Researcher: The surface this 65-residue minibinder covers is a helical, largely hydrophobic patch near the N-terminus of a HEAT repeat domain-containing protein from Deinococcus.

Target: MTMTDDALVDVLLMARQENRLGWFTATMDAWSDKTRAGVLAAVFGRLSTAEPELQIMLYQVGRTVVAERPAPFANRVLAAGGPDALLTEVCWSIDGWADAASVPLLMALVRSDRGIGVKRHALLTLLQTRDAGVPSMLAEVAAWKLDSPEGKELVTFVRELQRNT

Starting binder: SDEEVQQEMIDLMGGNEELRAAVRKYLPPDSGHFRIFKNLYLAMKDDPENLEAFRELLTSFLRNA

Folding the sequences together gives this model.
Amino acid sequence: MTMTDDALVDVLLMARQENRLGWFTATMDAWSDKTRAGVLAAVFGRLSTAEPELQIMLYQVGRTVVAERPAPFANRVLAAGGPDALLTEVCWSIDGWADAASVPLLMALVRSDRGIGVKRHALLTLLQTRDAGVPSMLAEVAAWKLDSPEGKELVTFVRELQRNT
Amino acid sequence: SDEEVQQEMIDLMGGNEELRAAVRKYLPPDSGHFRIFKNLYLAMKDDPENLEAFRELLTSFLRNA
Repeated sequence: MTMTDDALVDVLLMARQENRLGWFTATMDAWSDKTRAGVLAAVFGRLSTAEPELQIMLYQVGRTVVAERPAPFANRVLAAGGPDALLTEVCWSIDGWADAASVPLLMALVRSDRGIGVKRHALLTLLQTRDAGVPSMLAEVAAWKLDSPEGKELVTFVRELQRNT
Repeated sequence: SDEEVQQEMIDLMGGNEELRAAVRKYLPPDSGHFRIFKNLYLAMKDDPENLEAFRELLTSFLRNA
């Protein structure tokens, strides 16, 4: 990570805040693997000290830089941890794009003490992986006894999914 | 000075008068966009490959602004 990498993140963060990352797609597509890695390292380093709202924008910058192979970067953020809002964004960002290494990380989130929003997004993303462990995970969730309306909705949804298999 | 940096960015646009004018219009020295691009320029200018990458990124901004 260099001063150049940090300054590149500042340009991309400005673009994200203005909803204009698309202006730089062609430029980012031409970047070398070394440049991408440096920028991702700068994003990751800043995530640990950023305020929660900025964390989401920083993650979205990194997600755009990795384009069509988001899982390795996303998995690194999931493994490092962070606030529920960040992890929910990460799960959402790899729905349909998660890889085999994502699976244990997503399962850990479902089984965690975190809020129901994170658990819901982790489970939905996990479903798209079609991992062999998903039916067992659904059975676990179906047995949960949750008091909140959101929790009850999730359990009902899972029970309906089990019916359709 | 900030005016000198802006002129260096204008000079990077070469003979393209439209892009040169865009630097003056969209990157005035007192703007937040100028500060961000100035910091990137100063980080990249001493390596020819980096300077070319900066020029491409600046051009993309100016053409879409």

Modeller: Binder helices 3 and 4 lie across that patch, which runs from target Thr4 past Val11 and Met14 to the aromatic Trp23 and Phe24. All structures and outcomes here are computed, not measured.

Researcher: Each trial builds on the best design so far, the baseline. Binder Phe61, in helix 4, rests against target Trp23 and Phe24. True or false: F61A weakens binding.

Modeller: True, predicted binding is weaker, and no reliable pose emerges. Alanine probably leaves those target rings uncovered.

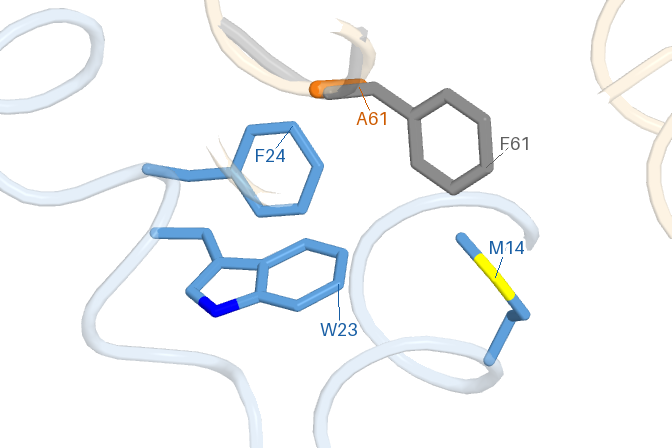
F61A overlaid on the earlier pose, with the old side chain gray, the new one orange, and target Met14, Trp23 and Phe24 blue. These views use one predicted model apiece and draw its polar contacts as dashes; the text counts only contacts that most of the models share.

Researcher: Binder Leu42, in helix 3, has no lasting target contact. So if I introduce L42E, does binding go down?

Modeller: No, it is predicted to go up, and L42E joins the baseline. Glutamate makes no lasting contact either, so the contacts don't explain the gain.

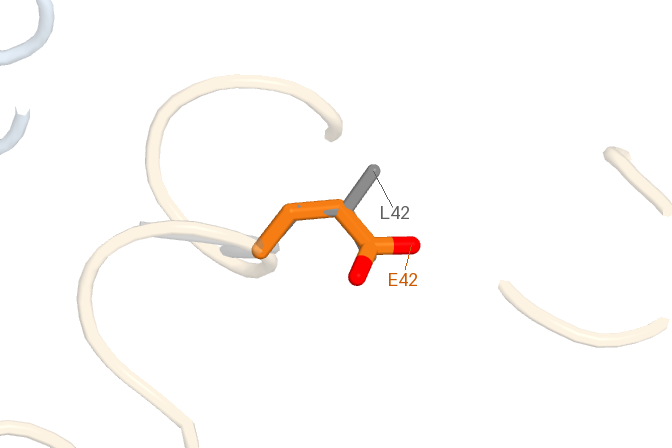
L42E, with no target residue near enough to draw.

Researcher: Binder Ala43 touches target Thr4, with a backbone hydrogen bond. In helix 4, Leu57 meets target Val11, Phe24 and Thr27; Ser60 touches target Phe24 and hydrogen-bonds to Thr27; Asn64 leans on target Trp23. Is A43V+L57M+S60D+N64L an upgrade?

Modeller: No, a large predicted downgrade, without a dependable pose. Burying aspartate's charge may contribute, but the substitutions can't be judged separately.

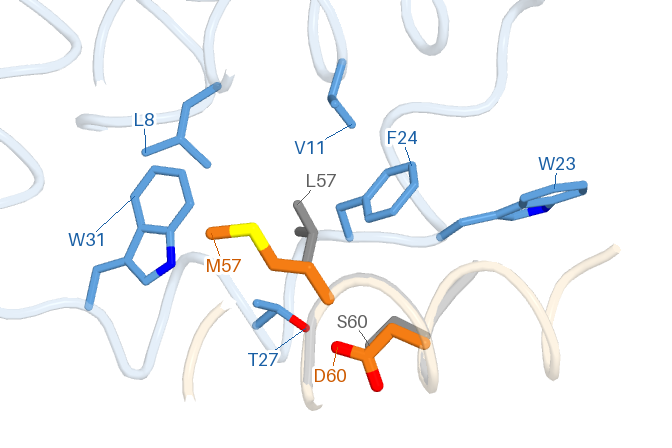
L57M and S60D overlaid on the earlier pose, with target Leu8, Val11, Trp23, Phe24, Thr27 and Trp31.

Researcher: Take binder Asn64 alone, against target Trp23. Can the N64D variant out-bind the baseline?

Modeller: No, it is predicted to fall far short. Asp64 keeps that contact and adds a hydrogen bond to Trp23. Binder Phe37 and Phe61 reach target Met14, while binder His33 loses its packing against target Glu18. Partly burying a charge may cost more than the bond repays.

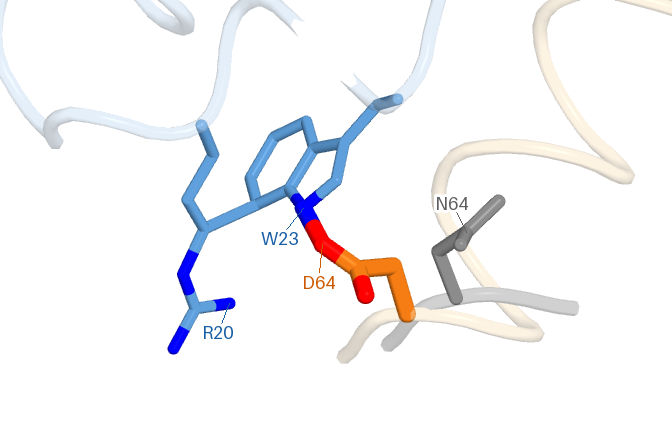
N64D beside target Arg20 and Trp23.

Researcher: Binder Ile36 covers target Asp10, Val11 and Met14, Asn39 grazes target Ala7, Ala43 meets target Thr4, and terminal Ala65 touches target Trp23. Say whether I36G+N39S+A43S+A65Y raises binding.

Modeller: It doesn't; it sharply lowers predicted binding and leaves the placement uncertain. Glycine removes a packing side chain and can loosen a helix, a plausible cause that this trial doesn't isolate.

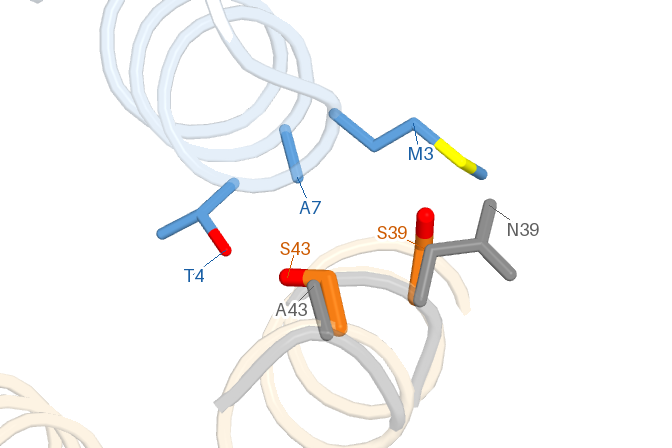
A43S and N39S near target Met3, Thr4 and Ala7.

Researcher: Binder Leu40, in helix 3, nestles among target Ala7, Leu8 and Val11. Is binding worse or better with L40I?

Modeller: Far worse in the prediction, with no convincing pose. Isoleucine is the same size but branches nearer the backbone, so shape seems to matter here.

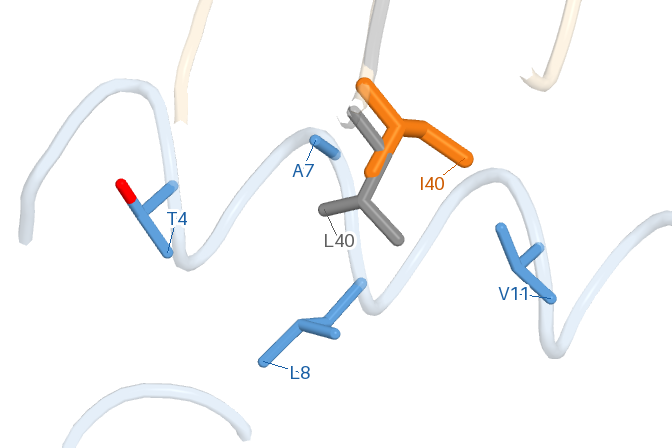
L40I with target Thr4, Ala7, Leu8 and Val11.

Researcher: Binder Ser60 touches target Phe24 and hydrogen-bonds to Thr27. True or false: S60L weakens binding.

Modeller: True, modelled binding is much weaker. Leucine keeps Phe24 but loses the hydrogen bond. Binder Phe37 and Phe61 gain target Met14, but Phe61 leaves target Trp23 and Phe24, and binder Leu57 leaves target Val11. The longer side chain probably pries its neighbours away.

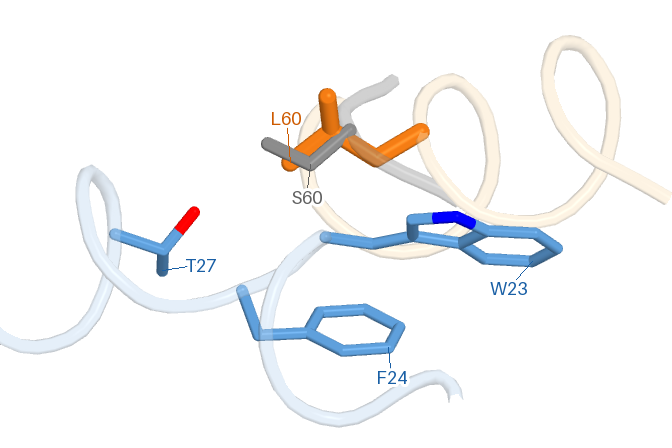
S60L with target Trp23, Phe24 and Thr27.

Researcher: So if I introduce S60V, replacing that same serine beside target Phe24 and Thr27, does binding go down?

Modeller: No, predicted binding rises greatly, and S60V enters the baseline. Valine lies against both target Trp23 and Phe24, though the hydrogen bond goes and binder Leu57 loses target Thr27. Binder Phe37 and Phe61 gain target Met14, but they do so in losing variants too. More likely, compact valine helps by fitting the rings without displacing Phe61.

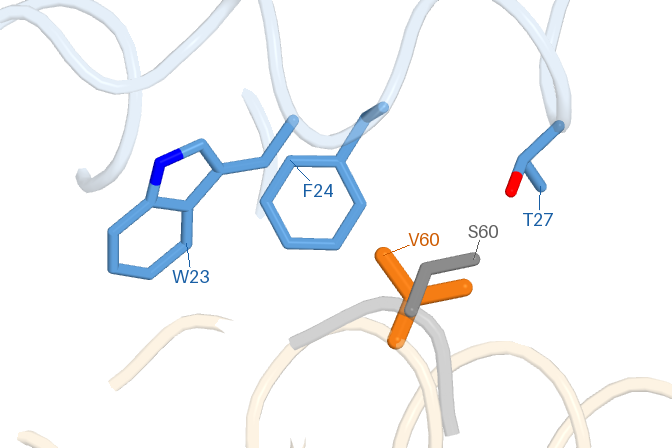
S60V with target Trp23, Phe24 and Thr27.

Researcher: Binder Leu57 now contacts target Val11 and Phe24. Binder Val5, in helix 1, and Asn50 and Leu62, in helix 4, lack persistent target contacts. Is V5I+N50E+L57I+L62V an upgrade?

Modeller: Yes, a predicted upgrade, and all four carry forward. Glu50 brushes target Thr4, Ile57 only skims target Leu8, Val11, Phe24 and Thr27, and Ile5 and Val62 remain uninvolved. Binder Phe37 loses a contact with target Val11. These contacts don't explain the gain, and no single substitution can claim it.

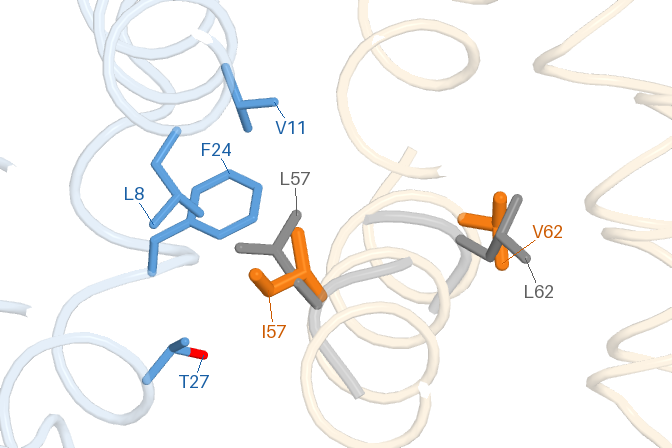
L57I and L62V with target Leu8, Val11, Phe24 and Thr27.

Researcher: Binder Val60 sits against target Trp23 and Phe24. Can V60I out-bind the baseline?

Modeller: No, its computed binding falls far short, with no trustworthy pose. Together with leucine's result, this suggests room for valine and little more.

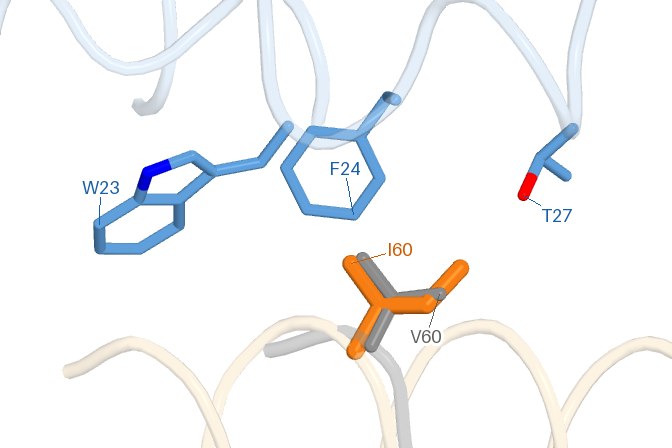
V60I with target Trp23, Phe24 and Thr27.

Researcher: Binder His33 touches target Met14 and Glu18, hydrogen-bonding to the latter. Phe37 meets target Met14, Met44 meets target Thr4, and Phe61 spans target Met14, Trp23 and Phe24. Say whether H33N+F37W+M44Q+F61M raises binding.

Modeller: It doesn't; expected binding drops steeply, and the binder has no clear placement. Several packing contacts are probably disturbed together, so blame can't be assigned.

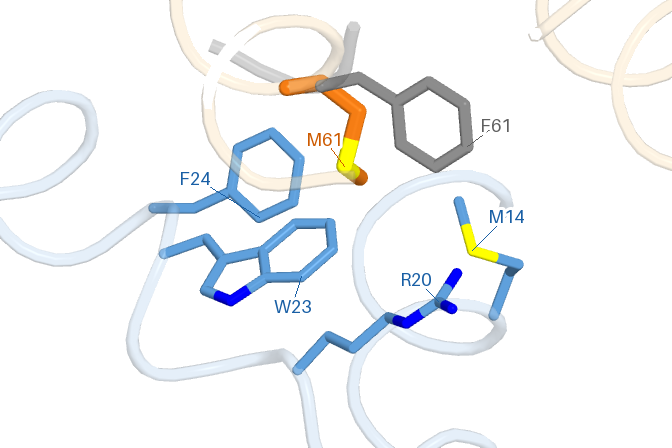
F61M overlaid on the earlier pose, with target Met14, Arg20, Trp23 and Phe24.

Researcher: Binder Asn64 still leans on target Trp23. Is binding worse or better with N64V?

Modeller: Much worse, as modelled. The binder sits differently, with Val64 on target Ala7. Since aspartate also loses, this position may prefer a neutral polar side chain.

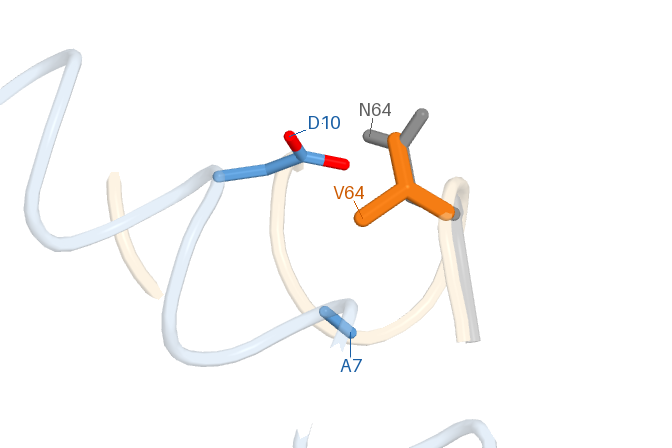
N64V near target Ala7 and Asp10, with the old binder overlaid on the variant's pose.

Researcher: Binder Leu40 remains among target Ala7, Leu8 and Val11. True or false: L40I weakens binding on this newer baseline.

Modeller: True, it is predicted to weaken. The pose changes, putting Ile40 against target Trp23, Phe24 and Thr27. Losing on both backgrounds suggests that leucine's shape suits the original site.

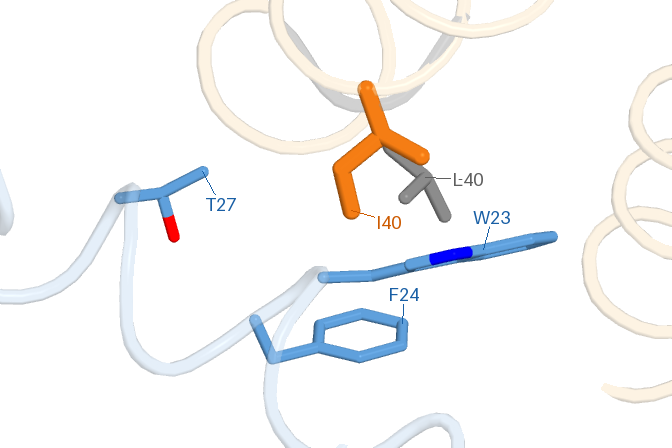
L40I near target Trp23, Phe24 and Thr27, with the old binder overlaid on the variant's pose.

Researcher: Binder His33 holds target Met14 and Glu18, Glu50 brushes target Thr4, Ile57 skims target Leu8, Val11, Phe24 and Thr27, and Val60 meets the target's aromatic pair. If I introduce H33F+E50Q+I57V+V60I, does binding go down?

Modeller: Yes, predicted binding drops heavily. In a shifted pose, Phe33 meets target Trp23 and Phe24, Gln50 grazes target Met3, Val57 meets target Ala7 and Leu8, and Ile60 also touches Leu8. Binder Phe37 loses target Met14, and binder Ala43 loses its packing and bond with target Thr4. V60I is harmful alone, so it may account for much of this.

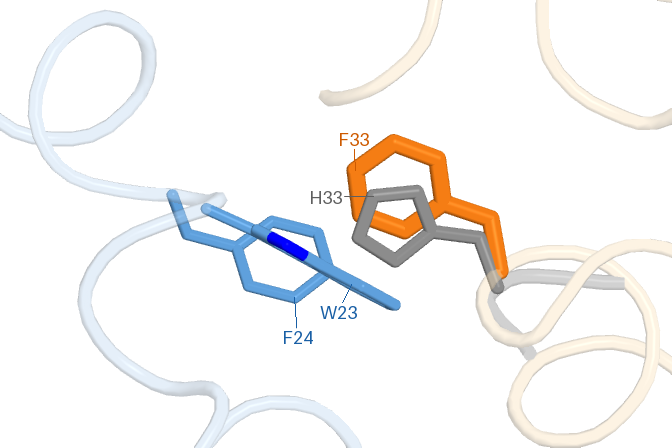
H33F near target Trp23 and Phe24, with the old binder overlaid on the variant's pose.

Researcher: Binder Phe61 bridges target Met14, Trp23 and Phe24. Is F61L an upgrade?

Modeller: No, a major predicted downgrade. The binder repositions, with Leu61 on target Ala7, Leu8 and Val11. Hydrophobicity alone apparently doesn't replace the ring.

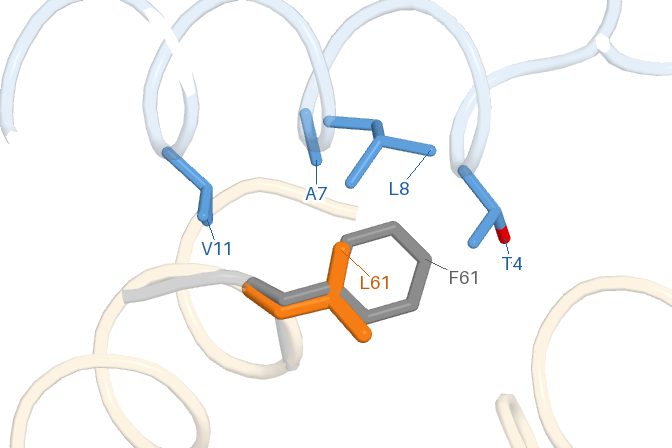
F61L near target Thr4, Ala7, Leu8 and Val11, with the old binder overlaid on the variant's pose.

Researcher: F61M replaces that same bridging ring with a flexible chain. Can it out-bind the baseline?

Modeller: No, it is computed to fall far short. Met61 lands on target Thr4, Ala7, Leu8 and Val11 in an altered pose. Alanine, leucine and methionine all lose, suggesting that a broad aromatic face fits best.

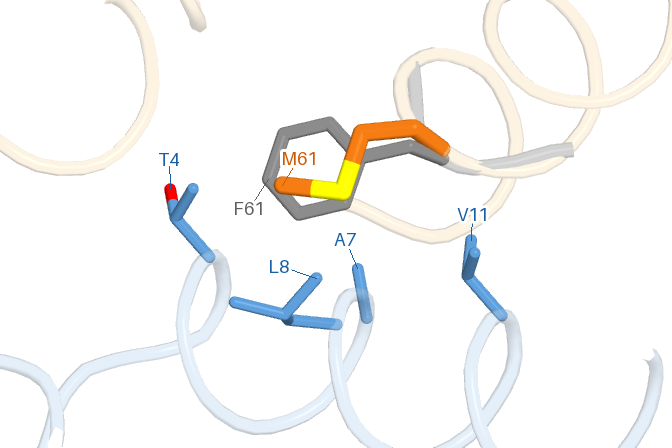
F61M near target Thr4, Ala7, Leu8 and Val11, with the old binder overlaid on the variant's pose.

Researcher: Which design comes out best overall?

Modeller: The one carrying V5I+L42E+N50E+L57I+S60V+L62V. It is predicted to bind far better than the start, with a confidently modelled interface.

Final binder: SDEEIQQEMIDLMGGNEELRAAVRKYLPPDSGHFRIFKNLYEAMKDDPEELEAFREILTVFVRNA

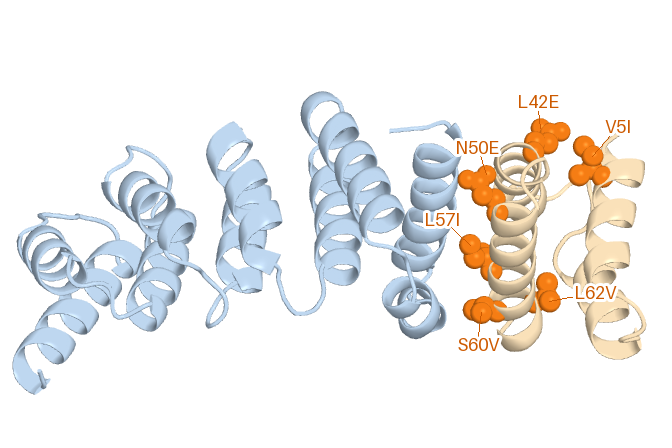
The final complex, target pale blue and binder pale orange, with side chains that differ from the start as orange spheres.

Researcher: What does this target want from a binder?

Modeller: On binder helix 3, the predictions favor leucine at 40 against target Ala7, Leu8 and Val11. Around it, the best design keeps His33 hydrogen-bonded to target Glu18, hydrophobic Ile36 and Phe37 on target Met14, and Ala43 and Met44 on target Thr4, though none is tested alone. Glutamate is favored over leucine at 42, away from the interface.

On helix 4, the predictions favor a compact valine at 60, an aromatic phenylalanine at 61 and a neutral asparagine at 64, gathered around target Trp23 and Phe24. They argue against isoleucine at 40, leucine or isoleucine at 60, removing the ring at 61, and aspartate or valine at 64. This patch appears to reward closely fitted hydrophobic shapes, and even conservative substitutions can spoil the fit.